Student: The target is the chromosomal replication initiator DnaA C-terminal domain-containing protein from a Flavobacteriaceae bacterium.

Target sequence: MTNNLYLNVGYLNDKDGKAQQEMTQKKALAITKERVKLMGYNWNELKSAKRHRHLTDMRKVVCSYLYDNRWTFPQIGKLLKMDHSSAIYHRRTFNELLQTDDQIQTLWLQFKNIQ

Starting minibinder: MRKLIALGERYAPYFTPEERAFWRKVRAFGARHGPRSYLGERSLFRFLDIATAALARQRAAQQ

The predicted pose of the binder on its target:
């Protein structure tokens, strides 16, 4: 077997896929920071330990959006200063709330509609 | 399910024909399985995507 086969598919696809993932993640973070700012939130308060309802609801939105944009739960946890099991819980809870809570539904739709 | 049906009713005037077809499936599912039923994750976010697009159309129509 030749070294040409080892260069063609596996390494180029892995490198291109990793670079594309990182670009997608970087864009999603930038969009998130801008959108929460436009919605009147302070990014540093979102990363804080404060447990006010409006902050915990927005944290759930951020967790779910970043997860949908190739972020892993450990990465989301590090960003928001929670462990990855908490980030998983935020995603799971958000899915349940989206079916029962019109406030969180509205928050998601508003977040997704910011240009 | 109840809040999802309410969401769909709110934005239904702004659904495309394809989105309305999916909305009818969600509505039928809710009617069959009751207000305490829920959508799986894929269907939930597909439904939220059509509601998001409908909200965008509503905002454009108000300008």
């Amino acid at each position: 077997m030749t070294n040409n086969l080892y260069l063609n598919v596996g390494y180029l696809n892995d490198k291109d896929g990793k670079a594309q993932q990182e670009m997608t993640q970087k864009k999603a973070l930038a969009i998130t920071k801008e959108r929460v700012k436009l919605m009147g939130y302070n990014w540093n308060e979102l990363k804080s330990a404060k447990r006010h309802r409006h902050l915990t609801d927005m944290r759930k939105v951020v967790c779910s959006y970043l997860y949908d944009n190739r972020w892993t739960f450990p990465q989301i946890g590090k960003l928001l200063k929670m462990d990855h099991s908490s980030a998983i819980y935020h995603r799971r809870t958000f899915n349940e709330l989206l079916q029962t809570d019109d406030q969180i539904q509205t928050l998601w739709l508003q977040f997704k509609n910011i240009q | 399910m109840r809040k999802l049906i309410a969401l769909g009713e709110r934005y239904a005037p702004y659904f495309t024909p394809e989105e309305r077809a999916f909305w009818r499936k969600v509505r039928a599912f809710g009617a069959r399985h009751g207000p305490r039923s829920y959508l799986g994750e894929r269907s939930l976010f597909r439904f939220l995507d059509i509601a998001t697009a409908a909200l965008a159309r509503q905002r454009a129509a108000q300008q």

All structures and binding effects here are computed, not measured. How does L4->F + E41->K fare?

Tutor: It is predicted to be very harmful. Originally, L4 in the binder's first helix rests against target Q99, and E41 in its third helix forms a salt bridge with target R91. The variant has no reliable placement. Lysine may repel R91, but either substitution could be responsible.

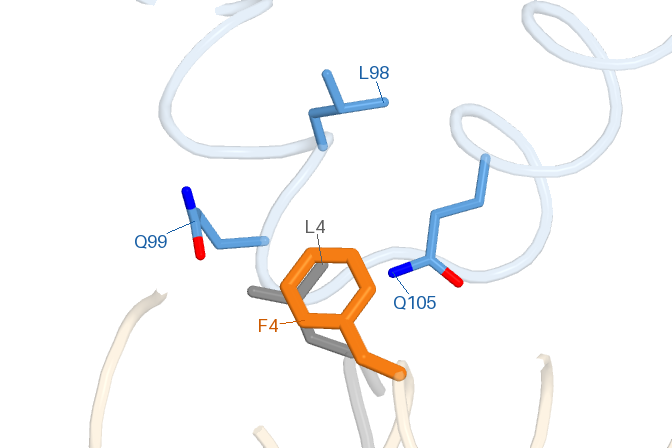
L4->F near target L98, Q99 and Q105, with the old side chain gray, the new one orange and target residues blue. The close-ups each come from a single predicted structure, whose polar contacts are dashed; a bond that most other predictions lack is treated as absent in the text.

Student: What about L44->G + T52->Y?

Tutor: Affinity is expected to be greatly reduced. In the third helix, L44 lies against target N95, L98 and Q99, while T52 meets target K112 and makes a backbone hydrogen bond with N113. The new contacts are uncertain. Glycine removes packing and may loosen the helix, and tyrosine may be too bulky.

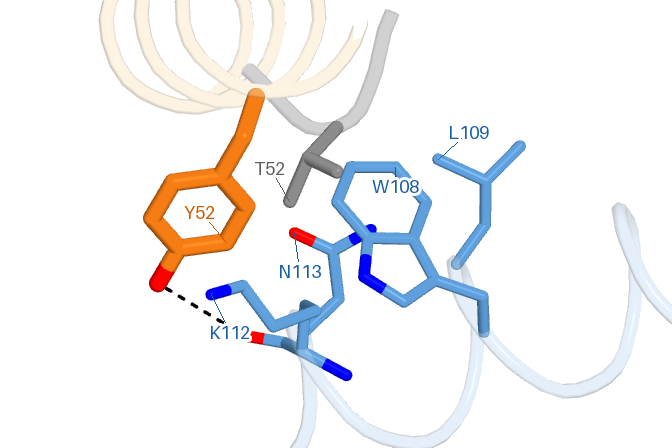
T52->Y beside target W108, L109, K112 and N113.

Student: And Y38->I + L39->A?

Tutor: This design is predicted to be strongly harmful. Both loop residues originally hold target Q99, Y38 by packing and L39 through a backbone hydrogen bond. No dependable complex emerges. Alanine keeps its backbone groups, so perhaps the new side chains reshape the loop.

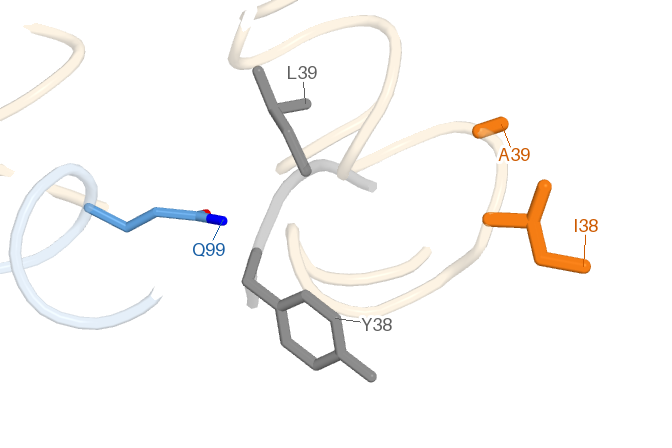
Y38->I + L39->A near target Q99, with the variant overlaid on the earlier pose.

Student: What does L4->W do?

Tutor: It is expected to reduce affinity sharply. Leucine fits against target Q99, whereas the tryptophan variant cannot be placed with confidence. The double ring probably needs more room than this site offers.

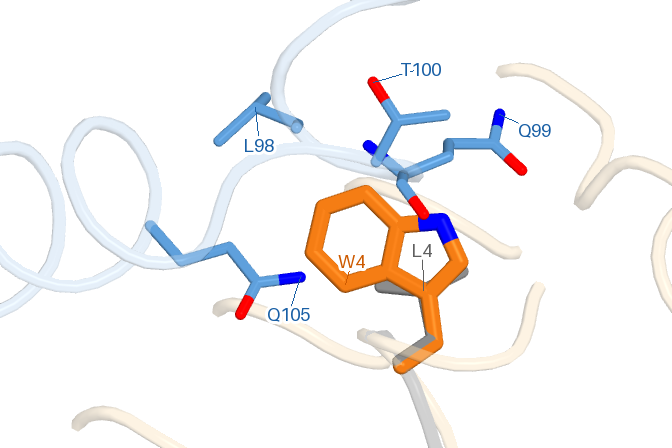
L4->W overlaid on the earlier pose, near target L98, Q99, T100 and Q105.

Student: How about T52->D?

Tutor: That is predicted to be very harmful. Threonine's contacts with target K112 and N113 give way to an uncertain arrangement. Aspartate might seem a natural partner for lysine, but lysine also has a hydrocarbon stem, which may prefer threonine's methyl group.

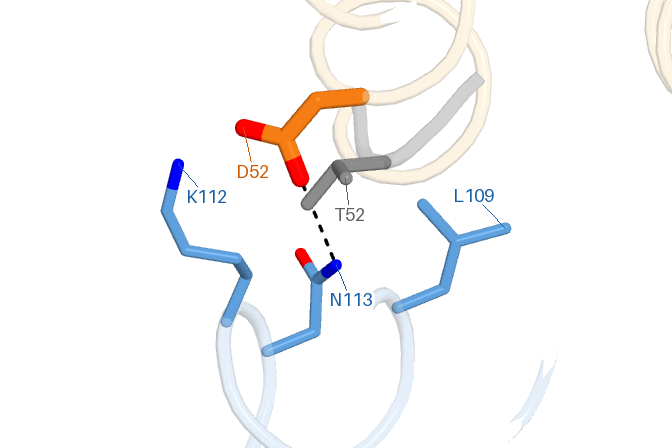
T52->D beside target L109, K112 and N113.

Student: What happens with K3->L?

Tutor: It is predicted to be helpful, and replaces the start as the best design so far. K3, in the first helix, touches target T100 and forms a salt bridge with D102. Leucine instead lies along target Q99, T100, D101 and D102, suggesting that packing is worth more here than the charge pair.

The binder also shifts: Y38 gains target T100 and T52 packs against N113, while Y11 and L55 lose target L109 and F45 loses F94.

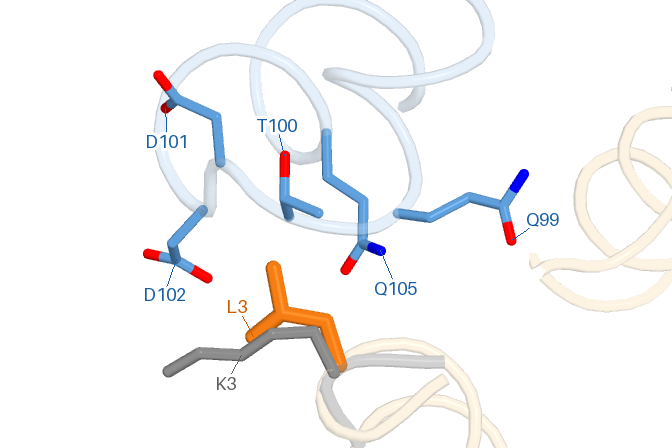
K3->L near target Q99, T100, D101, D102 and Q105, with the old binder overlaid on the new pose.

Student: Keeping L3, what does A56->Q do?

Tutor: It is expected to reduce affinity. Alanine in the third helix only grazes target N113, and glutamine forms a hydrogen bond with it. That added contact does not explain the loss.

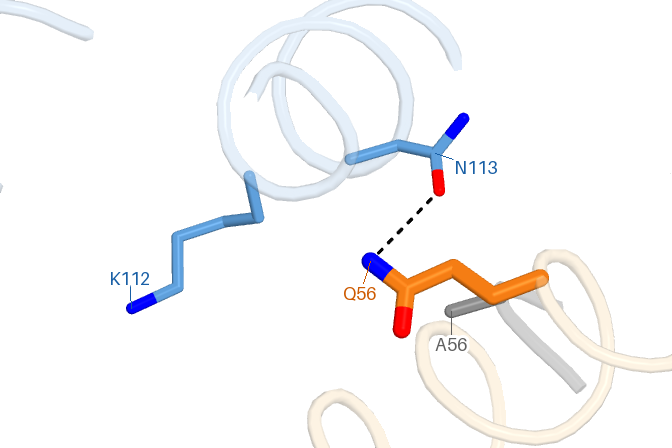
A56->Q beside target K112 and N113.

Student: And D49->R?

Tutor: A large reduction in affinity is expected. D49, in the third helix, forms a salt bridge with target K112. The variant's position is unresolved, but arginine presumably turns that attraction into repulsion.

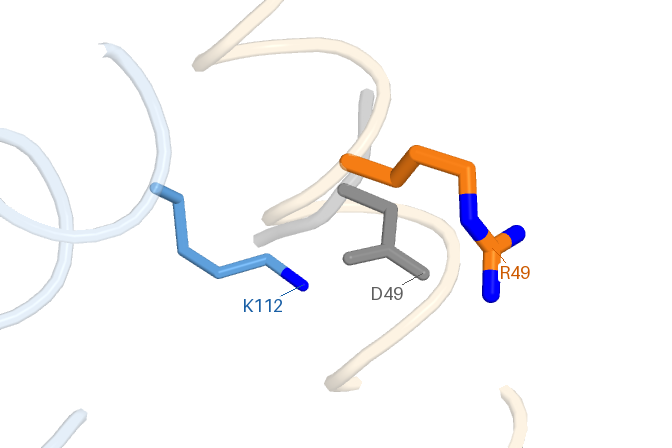
D49->R beside target K112.

Student: How does F29->S + F45->L turn out?

Tutor: The pair is predicted to be highly harmful. F45, in the third helix, nestles among target R91, N95, L98 and W108, whereas leucine keeps no stable contact. The binder shifts and D49 loses its salt bridge, although binder E41 gains packing against target N95 and R59 bonds to N113.

Position 29, in the second helix, has no lasting target contact either way. Serine there might weaken the fold, so the loss cannot be assigned to position 45 alone.

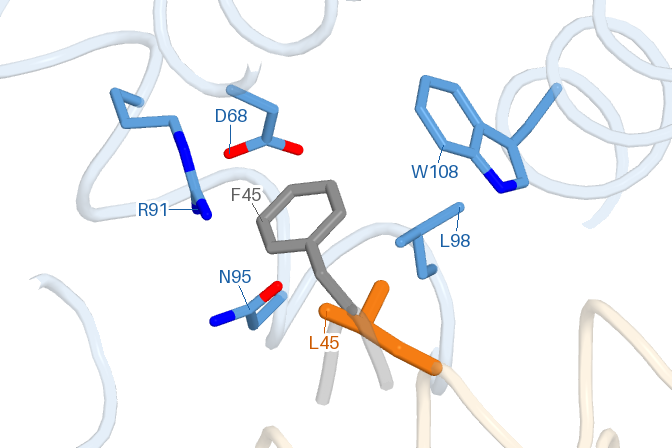
F45->L among target D68, R91, N95, L98 and W108.

Student: What about L4->R + R42->V?

Tutor: It is expected to reduce affinity greatly. Beforehand, L4 touches target Q99, and R42 in the third helix hydrogen-bonds to the backbone of target G10. Afterward, no trustworthy arrangement appears. Valine's side chain cannot make that bond, and arginine may fit poorly at position 4.

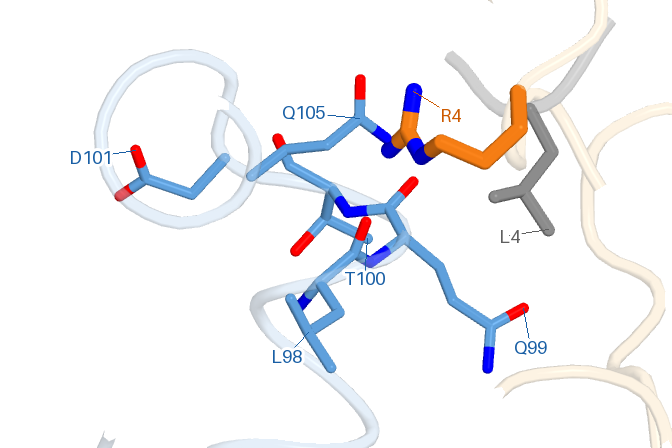
L4->R overlaid on the earlier pose, near target L98, Q99, T100, D101 and Q105.

Student: What does L48->F do?

Tutor: It is expected to enhance affinity, giving a new best design so far. Leucine in the third helix touches target L98 and W108. Phenylalanine keeps both and reaches Q105 and L109, so its ring probably fills this largely hydrophobic patch better. As the binder shifts, F45 regains target F94, while L3 loses its packing against Q99 and T52 against N113.

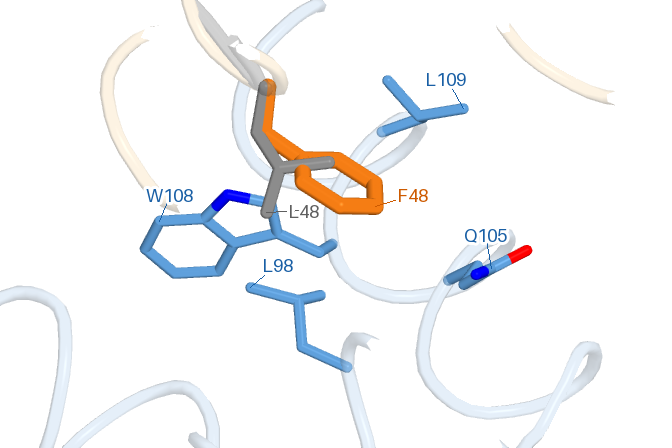
L48->F among target L98, Q105, W108 and L109.

Student: From the design with L3 and F48, how does F45->I + F48->D fare?

Tutor: It is predicted to be severely harmful. The two rings share target L98 and W108 and together cover a surface from R91 to L109. Without them, the binder has no convincing placement. Lost aromatic packing and a charge against hydrophobic residues could both contribute.

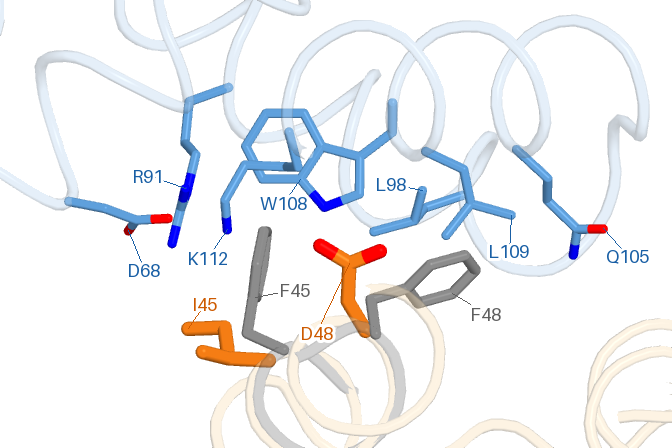
F45->I + F48->D overlaid on the earlier pose, near target residues including R91, L98, W108 and L109.

Student: And L4->I?

Tutor: This is predicted to be harmless, with about the same outcome, and L4 stays. Isoleucine preserves the contact with target Q99, and binder L3 picks up target Q105. Similar size and hydrophobicity probably explain the tolerance.

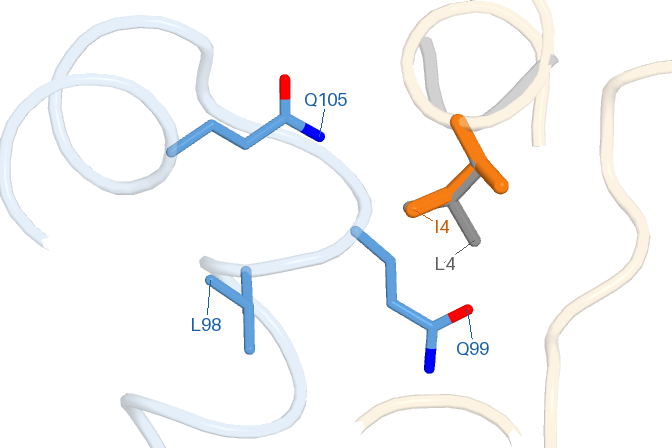
L4->I near target L98, Q99 and Q105.

Student: How about A56->K?

Tutor: It is predicted to be harmful. Lysine leans on target N113, which alanine hardly reaches, and binder L3 gains target Q105. However, binder E41 and T52 lose their hydrogen bonds to target N95 and N113. Both longer side chains tried here fare worse, suggesting that a small one suits this position.

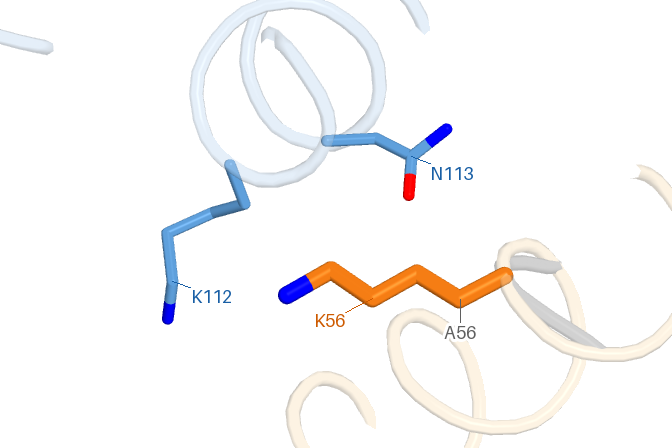
A56->K near target K112 and N113, with the old binder overlaid on the new pose.

Student: What happens with F48->W?

Tutor: Affinity is expected to be sharply reduced. Phenylalanine sits among target L98, Q105, W108 and L109, but tryptophan's contacts cannot be established. The patch seems to have a size limit, with leucine underfilling it and tryptophan exceeding it.

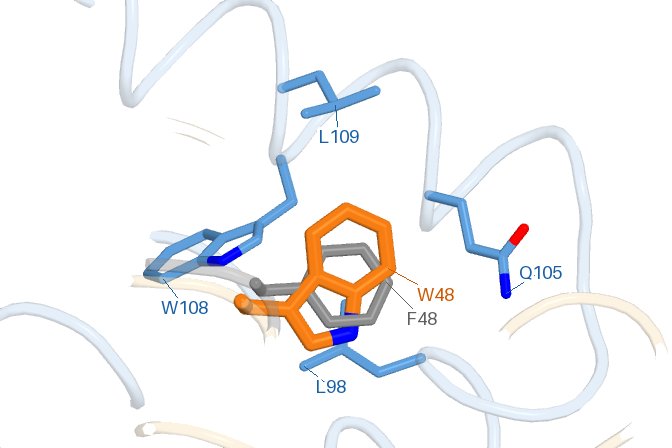
F48->W among target L98, Q105, W108 and L109.

Student: And Y38->R + T52->V?

Tutor: Together they are predicted to be helpful, and both join the best design so far. In the loop, tyrosine touches target Q99 and T100, while arginine keeps Q99 and forms a salt bridge with target E96. Valine retains threonine's packing against target K112 and the backbone hydrogen bond with N113. The new charge pair or valine's more hydrophobic surface may help, but neither is tested alone.

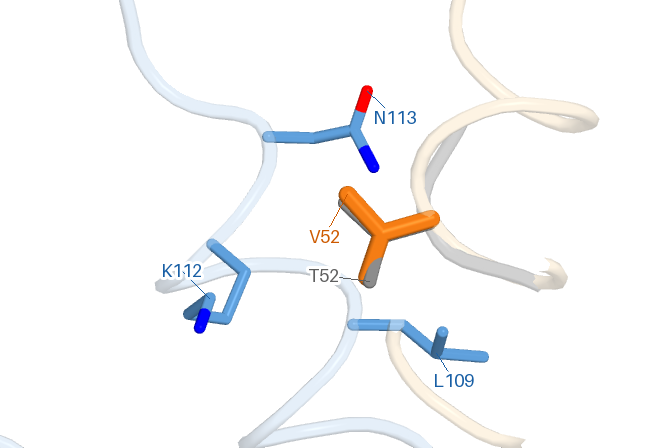
T52->V beside target L109, K112 and N113.

Student: From there, what does R38->T + E41->H do?

Tutor: It is expected to reduce affinity greatly. Threonine still touches target Q99 but loses the salt bridge to E96. Histidine only brushes target R91 and N95, where glutamate makes a salt bridge and a hydrogen bond. Binder L44 also loses target N95, and F45 loses R91. The missing charge pairs probably matter, though their shares are unknown.

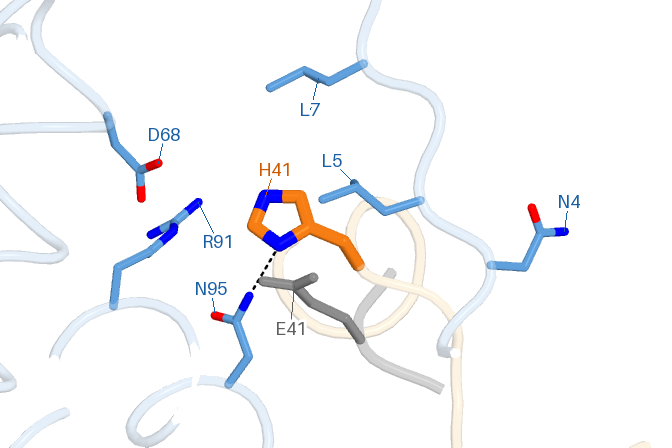
E41->H near target N4, L5, L7, D68, R91 and N95.

Student: Which design is best overall?

Tutor: The one carrying K3->L + Y38->R + L48->F + T52->V. Its interface is modelled with confidence, and its affinity is expected to be greatly enhanced over the start.

Final sequence: MRLLIALGERYAPYFTPEERAFWRKVRAFGARHGPRSRLGERSLFRFFDIAVAALARQRAAQQ

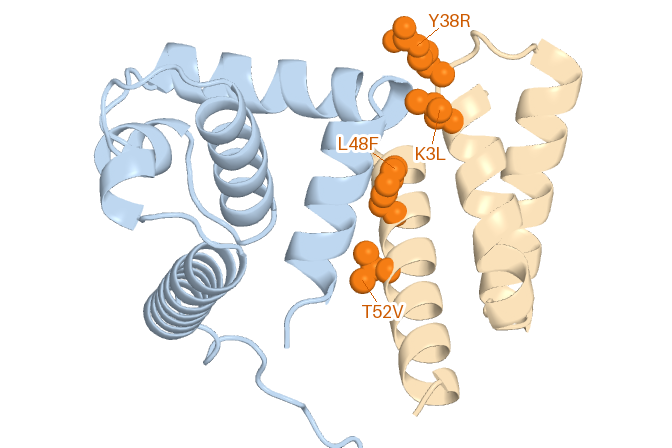
The final complex, with the target pale blue, the binder pale orange and side chains that differ from the start as orange spheres.

Student: What does this target want from a binder?

Tutor: The predictions favor a hydrophobic center, with binder L44, F45 and F48 covering target L98 and W108. At position 48, phenylalanine does better than leucine or tryptophan.

Around that center, they favor complementary charges: binder E41 with target R91, D49 with K112, and possibly R38 with E96. Target Q99 is held by the binder's loop, including a backbone hydrogen bond from L39, and by leucine or isoleucine at position 4. Leucine suits position 3, near target T100, and a compact, uncharged valine or threonine suits position 52, against target K112.

On the binder, the predictions argue against tryptophan at 4 or 48, arginine at 49, aspartate at 52, and glutamine or lysine at 56. Designs that replace E41, L44 or F45 also fare badly, although each carries a second substitution.